The target was a DUF4145 domain-containing protein from Burkholderiales, possibly a single domain of it.

Target sequence: MSAPTEKWENLLTPAVMQGKFISASLYITAYDLLKESIVGRIRSFYMVGFEENGEIVDERYEKIVASRNRSILYASLDWLRENEVIDESDCKAFERIRKTRNLMAHELLAIVTVDRESDHIARFEELFSLLKKSKSGG

Starting antibody Fv, numbered sequentially along each chain: VH: QVQLKQSGAELVRPGASVKLSCKASGYTFTDDPINWLKKRPGQGLEWIARINPKVDYVYYNENFKDKATLTAEKSSSNVYMQLSSLTSEDSAVYFCARASQDDDNYFITILDVWGTGTTVTVSS VL: DIVMTQSQKFMSTSGGDRVSITCKTSQNRDYLLAWFQQKPGQSPKLLIYSASTRYTGVSDRFTGSGSGTEFIFTISYAQSEDLADYFCHQQYPTKTTFGAGTKLELK

Predicted starting complex, target first:
């Protein structure tokens, strides 16, 4: 018996849906952490101090690194490649990782959009409330 | 519409300098770098340099470091290339071209919009 | 740096035939290659980028294929308007390079 009114705790996302959500979220988070690690390390290489509003970065960072690409990540990767810290194979790997992350983000948006357009829980609570009233007859 | 309009033909003497212009319109000037390229008959295009107008930073081909100087004027959306110490080897058509980015691959720059070209002739 | 070689400097067409132009690169470029058309007195026109992606407004008669070190540009039905120079362009890294071109002529 899997009637919704009898298994409210089991109306949560099925294990398969939950697994997809967790996997996509972990991948997106790992990518963002990797991006921040790469960008942050190069920015720190150009750091010259701190003040109340944060770190002070050498103006050459904007001119030599950040200007290489509209994406700060790819600007950073291009700088690393020119300085032979990474090679073109590494850059291709990052491109594959980014495309995978974008795919995961689209899947996550689809999951959230379906959940937000669903009002099934409210409908079941209304039905359950009416059922309780009809049983008490009273 | 996006376009690059280049200055007119130049006839110059050996040893002189010339300044070529490239005016951008139809897009946000500081969003995309502008490249300059040299074309001589029977030869492939040679990349000279790229300027990022947002930060006024120039990447030069090593072979042109002592020949070309790029500047940008944000207020007029102009990029300029000055060629110095002209010789007959500098007689060519010079193009400016916008380097846009592909939405699906941030490593690719796309030379999607080109200027009309400026012919420089160095007299003997 | 990266040398772009178009071994055929000239190609001939009778019109309506299939024409293929090759570009070899001295190093692996994977998908980072573009094809341009240039008619006399005109600026280059982008046809194909990322090896096989047609630029906006480009006829489906023009296709690009290949990867790594060998790339092929194909015109499926050559027309009189297609008589031009065609050259390849490697799109990455920072110092970009171009092939010397292949001139498509009428037989």

All structures and effects on binding here are a model's predictions, plausible perhaps, but never measured.

## Step 1: VH Asn52Ala, VH Tyr106Gly and VL Pro93Gly

Together, VH Asn52Ala, VH Tyr106Gly and VL Pro93Gly scored far above the starting design and were carried forward. In CDR-H2, VH Ala52 gave up a hydrogen bond to the backbone of target Ser67, while nearby VH Arg50 gained bonds to the backbones of target Ser67 and Arg68. In CDR-H3, VH Gly106 lost the ring's packing against target Ser71 and Tyr74 but kept its backbone bond to Asn69. VL Gly93, in CDR-L3, only grazed the target. Smaller residues may have let the loops settle better, though no single change can take the credit.

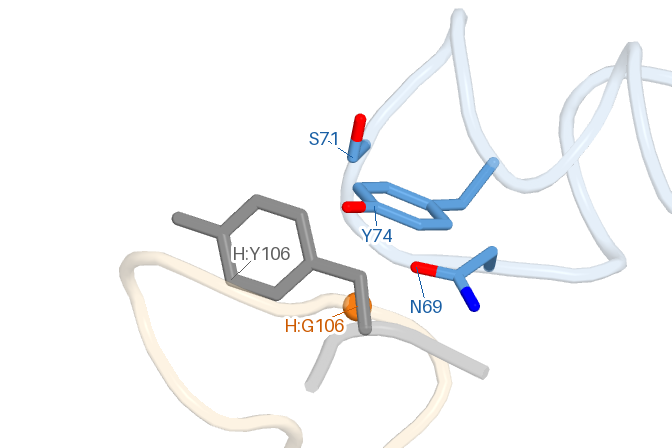
VH Tyr106Gly, with the old side chain in gray, the new residue in orange, and target Asn69, Ser71 and Tyr74 in blue. These views use one predicted model apiece and draw its polar contacts as dashes; the discussion ignores those that don't recur across predictions.

## Step 2: VH Val55Gln, Tyr57Asp and Gly106Trp

The combination of VH Val55Gln, Tyr57Asp and Gly106Trp was far inferior by the score to the best design so far. VH Val55 and Tyr57 had rested against the target helix spanning Glu62 to Ile64. The variant could not be placed reliably, so lost nonpolar packing and crowding by tryptophan are only possible explanations.

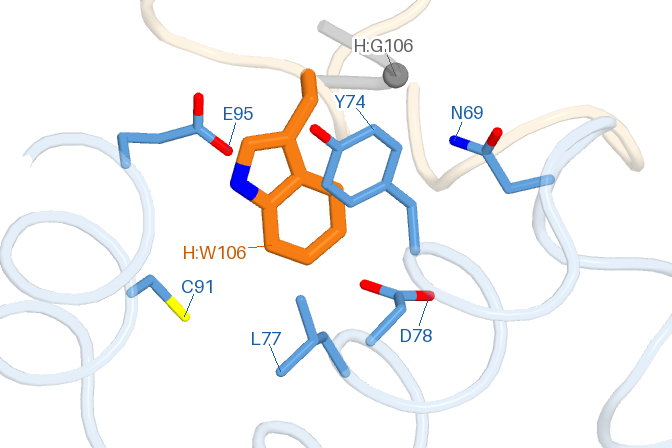
VH Gly106Trp, with target Asn69, Tyr74, Leu77 and Glu95.

## Step 3: VH Gln101Glu and VL Tyr31Phe

With VH Gln101Glu and VL Tyr31Phe, the variant outperformed the best design so far in silico, and both changes were kept. VH Glu101, in CDR-H3, stayed against target Asn69 but lost a hydrogen bond to the Arg70 backbone. In CDR-L1, VL Phe31 brushed target Lys92 and Glu95, whereas tyrosine had made no lasting contact. An acid may suit the neighborhood of target Arg68 and Arg70, but the two contributions were not separated.

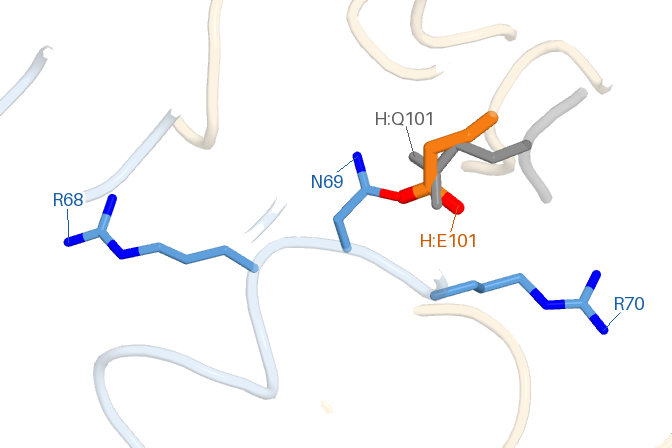
VH Gln101Glu beside target Arg68, Asn69 and Arg70.

## Step 4: VH Asn105Tyr

VH Asn105Tyr was predicted to be beneficial and joined the best design so far. The asparagine in CDR-H3 had leaned on target Glu95, yet the tyrosine found no consistent partner, so its own contacts do not explain the gain. The effect may have been indirect: VH Arg50 and Tyr59 regained hydrogen bonds to target Arg68 and Ser67, respectively, while VH Asp104 let go of target Arg98.

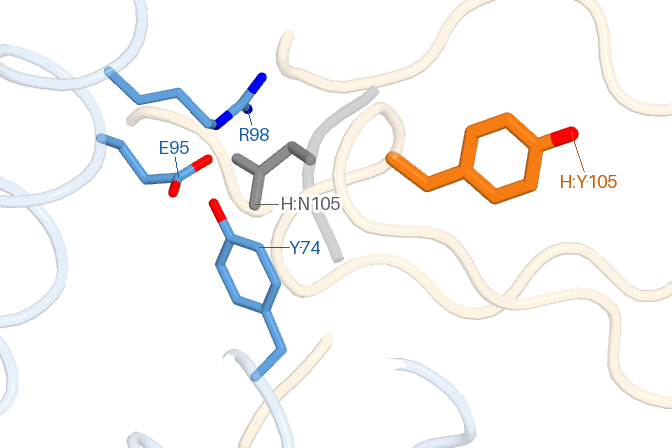
VH Asn105Tyr, with target Tyr74, Glu95 and Arg98.

## Step 5: VL Thr94Glu

VL Thr94Glu scored far below the best design so far. This CDR-L3 threonine had sat against target Arg68, but the glutamate lay against Lys99 in a shifted binding mode. VH Val55 and Tyr57 lost packing along target Glu62 to Ile64. The longer, charged side chain apparently did not fit the original arrangement, even with an arginine close by.

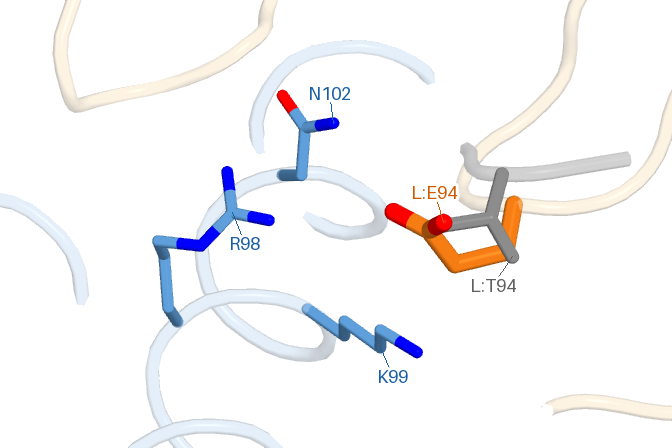
VL Thr94Glu near target Arg98, Lys99 and Asn102, with the old binder overlaid on the new pose.

## Step 6: VL Arg29Gly

The change VL Arg29Gly underperformed in silico. In CDR-L1, the arginine had formed a salt bridge with target Glu88 while lying near the similarly charged Lys92. Glycine removed both the attraction and the repulsion. The bridge was presumably worth its cost, although added loop flexibility may also have hurt.

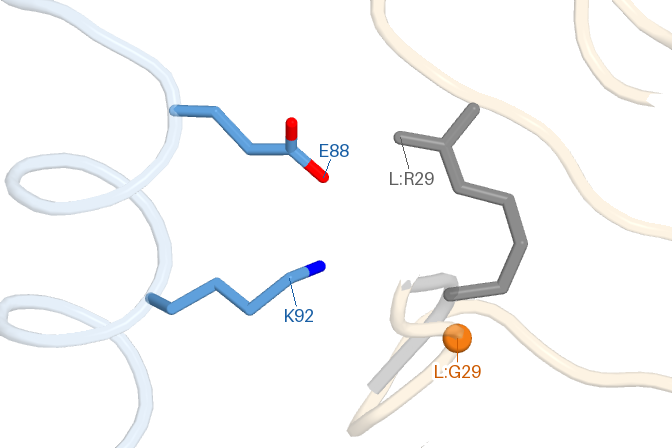
VL Arg29Gly, with target Glu88 and Lys92.

## Step 7: VH Gly106Pro and VL Leu32Asn

Pairing VH Gly106Pro with VL Leu32Asn was predicted to be strongly deleterious. Both original residues had touched the target only lightly. Proline added a backbone bond to target Asn69 and packing against Tyr74, while the asparagine skimmed Arg81. However, the binder shifted, and VH Tyr59 and Asp103 lost their hydrogen bonds to target Ser67 and Ser71. Local gains can come with losses elsewhere.

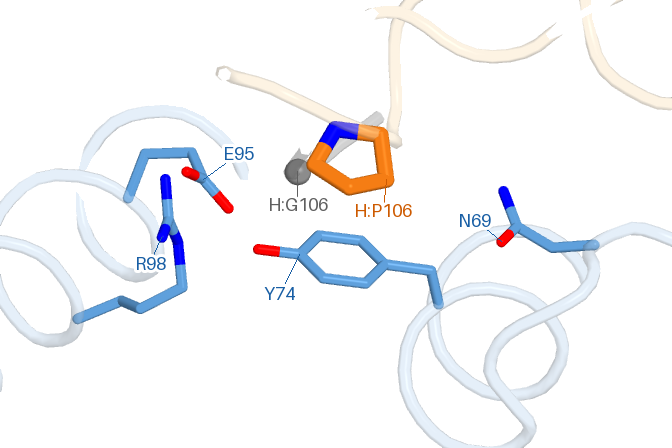
VH Gly106Pro among target Asn69, Tyr74, Glu95 and Arg98.

## Step 8: VL Asp30Glu and Leu32Asn

VL Asp30Glu and Leu32Asn gave a design that was far inferior by the score. VL Asp30 had lain against target Lys92, but neither new residue held a contact, and VL Asn28 lost its hydrogen bonds to that lysine. This suggests that the hold on target Lys92 depended on the precise shape of CDR-L1, since the loop's charge was unchanged.

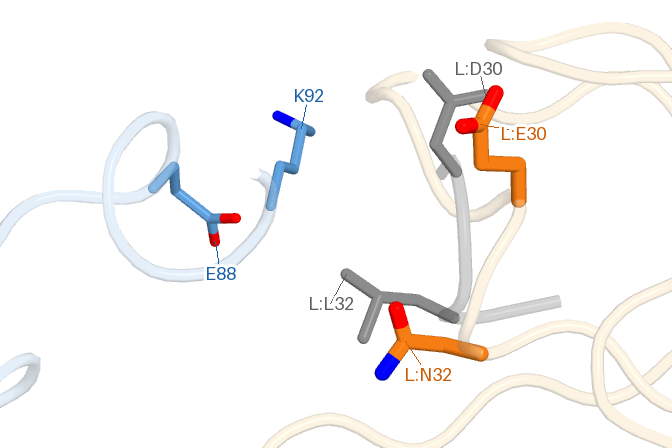
VL Asp30Glu and Leu32Asn, with target Glu88 and Lys92.

## Step 9: VH Asp32Tyr

On its own, VH Asp32Tyr underperformed by a wide margin in silico. The CDR-H1 aspartate had made a salt bridge with target Arg70, which the neutral tyrosine hardly reached. Hydrogen bonds from VH Tyr59 and Asp103 also disappeared. Losing the charge pair is the simplest explanation.

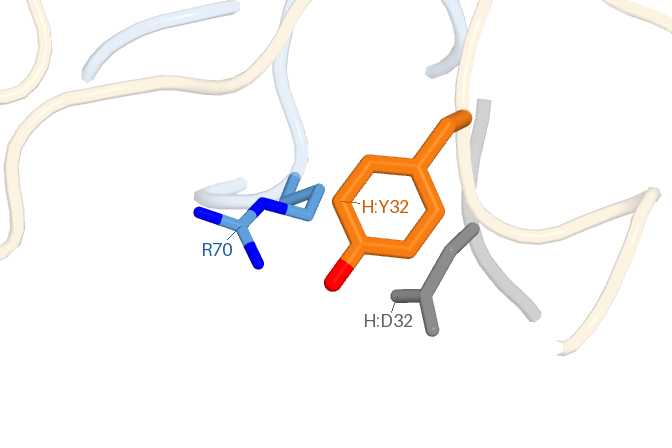
VH Asp32Tyr next to target Arg70.

## Step 10: VH Asp103Ile

A large deleterious effect was predicted for VH Asp103Ile. The aspartate in CDR-H3 had hydrogen-bonded to target Ser71, which a hydrocarbon side chain cannot do. Isoleucine instead bonded through its backbone to target Arg98, and VH Tyr59 came away from target Ser67. New backbone bonds along CDR-H3 seemingly could not make up for these losses.

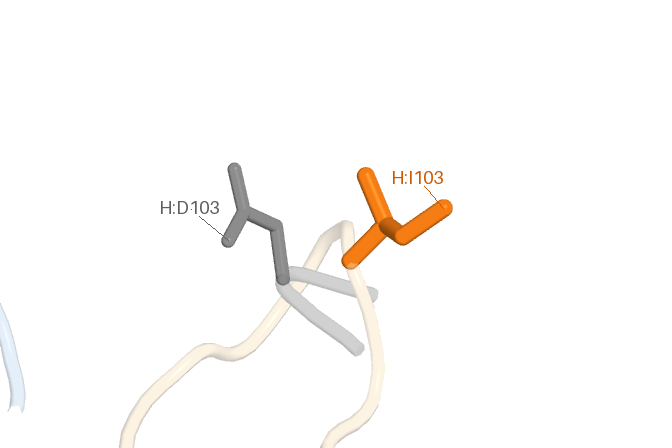
VH Asp103Ile, with the old binder overlaid on the new pose and no target residue near enough to draw.

## Step 11: VH Lys54Arg

VH Lys54Arg was predicted to be neutral and was not kept. The CDR-H2 lysine had only grazed target Glu62, whereas arginine formed a salt bridge with it. A bridge at the edge of an interface may yield little, because water already satisfies both charges.

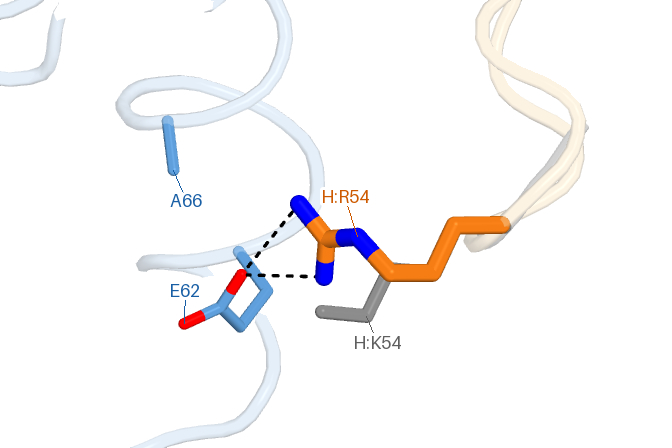
VH Lys54Arg, with target Glu62 and Ala66.

## Step 12: VH Tyr57Phe and Glu101Gln

A variant carrying VH Tyr57Phe and Glu101Gln scored far below the best design so far. Without its hydroxyl, the VH 57 ring no longer sat firmly against target Lys63 and Ile64. VH Glu101 had by now been packed against target Asn69 and Arg70 and bonded to the Arg70 backbone. Glutamine added a bond to the target's Arg68 backbone but lost the Arg70 packing and the charge. Either change could have been responsible.

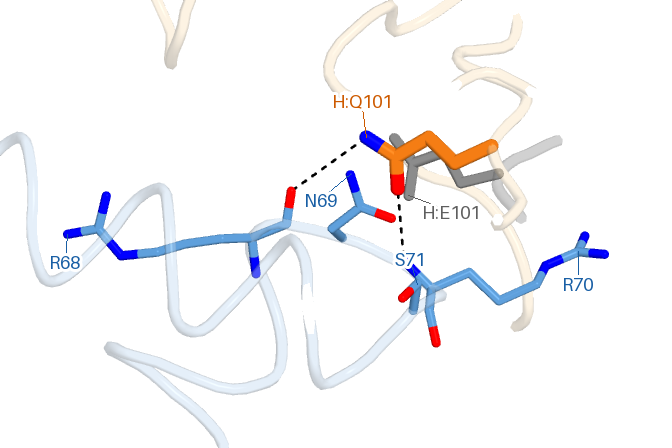
VH Glu101Gln, with target Arg68, Asn69, Arg70 and Ser71.

## Step 13: VH Asp103Glu, VH Gly106Pro and VL Phe31Tyr

Combined, VH Asp103Glu, VH Gly106Pro and VL Phe31Tyr greatly underperformed in silico. No trustworthy model of the complex emerged, leaving the new contacts unknown. In the best design so far, VL Phe31 had nestled against target Lys92, Glu95, Arg96 and Lys99, whose side-chain stems offer a nonpolar surface. A hydroxyl might have disturbed that fit, but the two CDR-H3 changes are equally plausible causes.

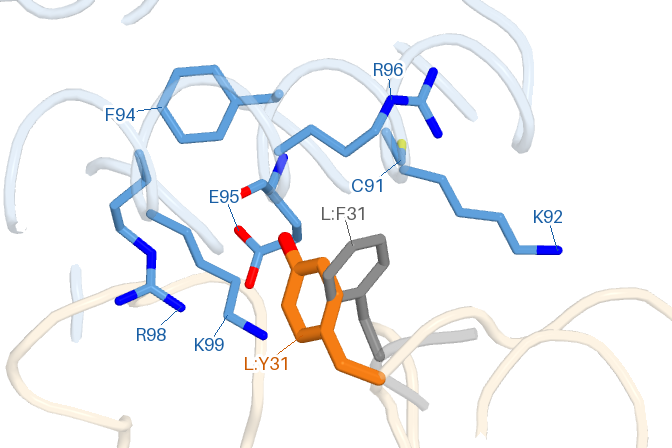
VL Phe31Tyr near target Lys92, Glu95, Arg96 and Lys99, with the variant overlaid on the earlier design's pose.

## Step 14: VH Asp103Glu and Tyr105Asn

VH Asp103Glu with Tyr105Asn was inferior by the score. The longer acid traded a hydrogen bond to target Ser71 for a salt bridge with Lys35 and packing against Ser71, Leu73 and Tyr74. VH Asn105 lightly touched target Glu95 and Arg98. These richer contacts do not explain the decline, which may instead reflect undoing step 4.

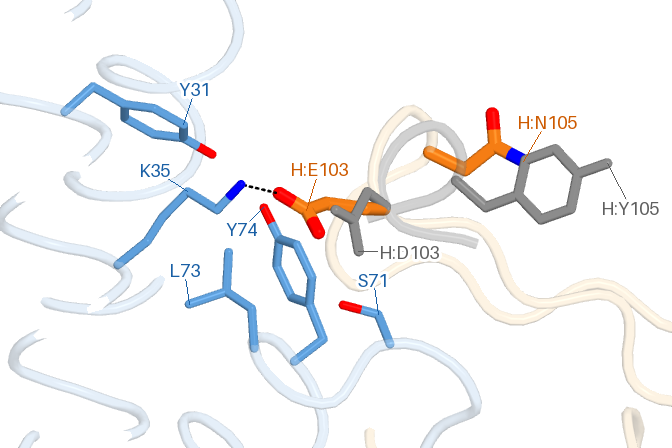
VH Asp103Glu and Tyr105Asn, with target Lys35, Ser71, Leu73 and Tyr74.

## Step 15: VH Asp32Tyr and VL Asp30Glu

The prediction for VH Asp32Tyr plus VL Asp30Glu was strongly deleterious. Tyrosine lay against target Arg70 but could not replace the salt bridge. VL Glu30 gained a bridge to target Lys92, while VL Asn28 lost a hydrogen bond to it. Given step 9, the VH change alone could account for the result.

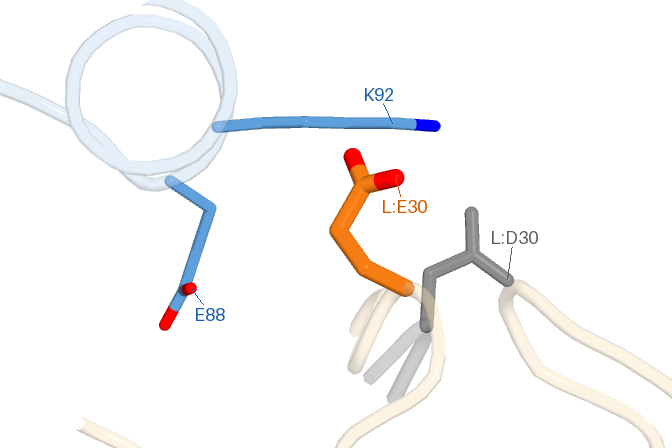
VL Asp30Glu near target Glu88 and Lys92, with the old binder overlaid on the new pose.

## Step 16: VH Asp32Tyr and VL Tyr55His

Alongside VL Tyr55His, VH Asp32Tyr scored far below the best design so far. VL Tyr55, in CDR-L2, had made no persistent target contact, and the variant's placement was too uncertain to interpret. Removal of the bridge to target Arg70 was again the likelier cause.

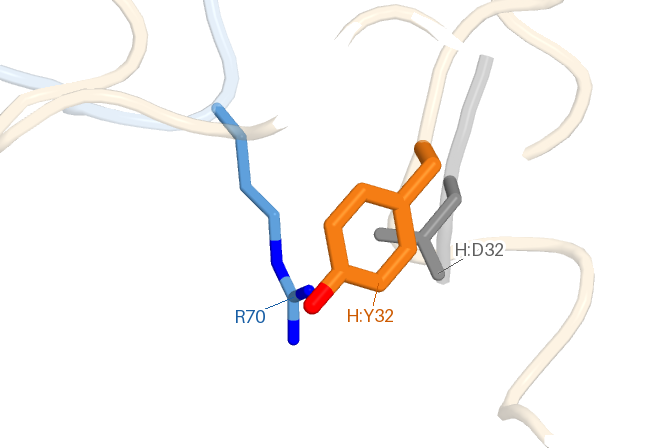
VH Asp32Tyr near target Arg70, with the variant overlaid on the earlier design's pose.

## Step 17: VH Asp102Gly

VH Asp102Gly underperformed in silico. The aspartate had merely skimmed target Ser71, and glycine did the same with Asn69 and Ser71, so contacts offer little explanation. A more flexible or less negative CDR-H3 may have suited the target less well.

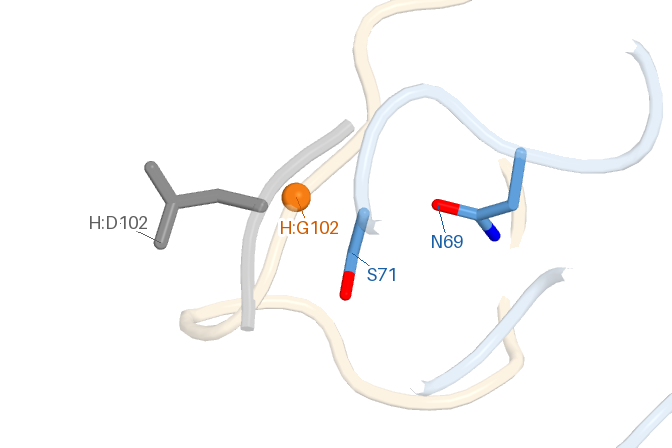
VH Asp102Gly, with target Asn69 and Ser71.

## The final design and what the target favors

The best design overall came from step 4 and scored far above the start, with a moderately confident predicted interface. It carried VH Asn52Ala, Gln101Glu, Asn105Tyr and Tyr106Gly, together with VL Tyr31Phe and Pro93Gly.

Final sequence: VH: QVQLKQSGAELVRPGASVKLSCKASGYTFTDDPINWLKKRPGQGLEWIARIAPKVDYVYYNENFKDKATLTAEKSSSNVYMQLSSLTSEDSAVYFCARASEDDDYGFITILDVWGTGTTVTVSS VL: DIVMTQSQKFMSTSGGDRVSITCKTSQNRDFLLAWFQQKPGQSPKLLIYSASTRYTGVSDRFTGSGSGTEFIFTISYAQSEDLADYFCHQQYGTKTTFGAGTKLELK

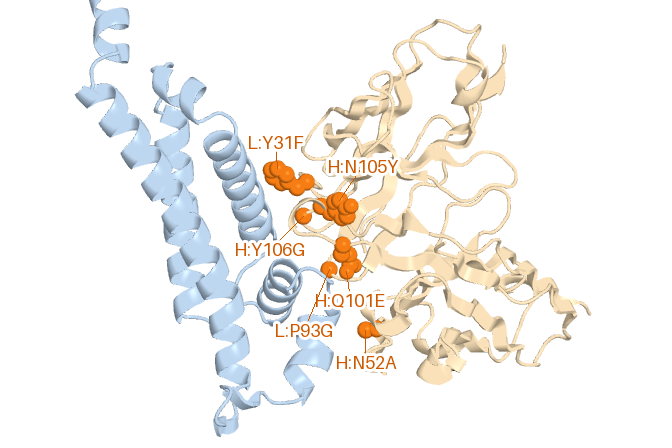
The whole final complex, with the target in pale blue, the binder in pale orange, and side chains that differ from the start as orange spheres.

Around the target's Asn69 to Ser71 loop, the predictions favor acids: VH Asp32 for a salt bridge to target Arg70, VH Asp103 for a hydrogen bond to target Ser71, and VH Glu101 and Asp102 alongside. On the preceding target helix, they favor packing by VH Val55, Tyr57 and Tyr59, hydrogen bonds from VH Arg50 and Tyr59, and a compact VL Thr94.

Aromatic rings cover the other helical surfaces in the model, with VH Phe107 against target Tyr74, Leu77 and Cys91, VL Tyr92 against target Arg81 and Glu88, and VL Phe31 along target Lys92 to Lys99. VL Arg29 supplies a positive charge for target Glu88, while the short polar VL Asn28 and Asp30 hold target Lys92. Tyrosine is favored over asparagine at VH 105 despite lacking a steady contact, and small residues at VH 52, VH 106 and VL 93 are supported only as a group.

The predictions argue against removing the salt bridges to target Arg70 and Glu88, or placing isoleucine at VH 103, glycine at VH 102 or glutamate at VL 94. Proline and tryptophan at VH 106 are also suspect, though they were tried only in combinations. An added contact should be judged by what happens across the whole interface.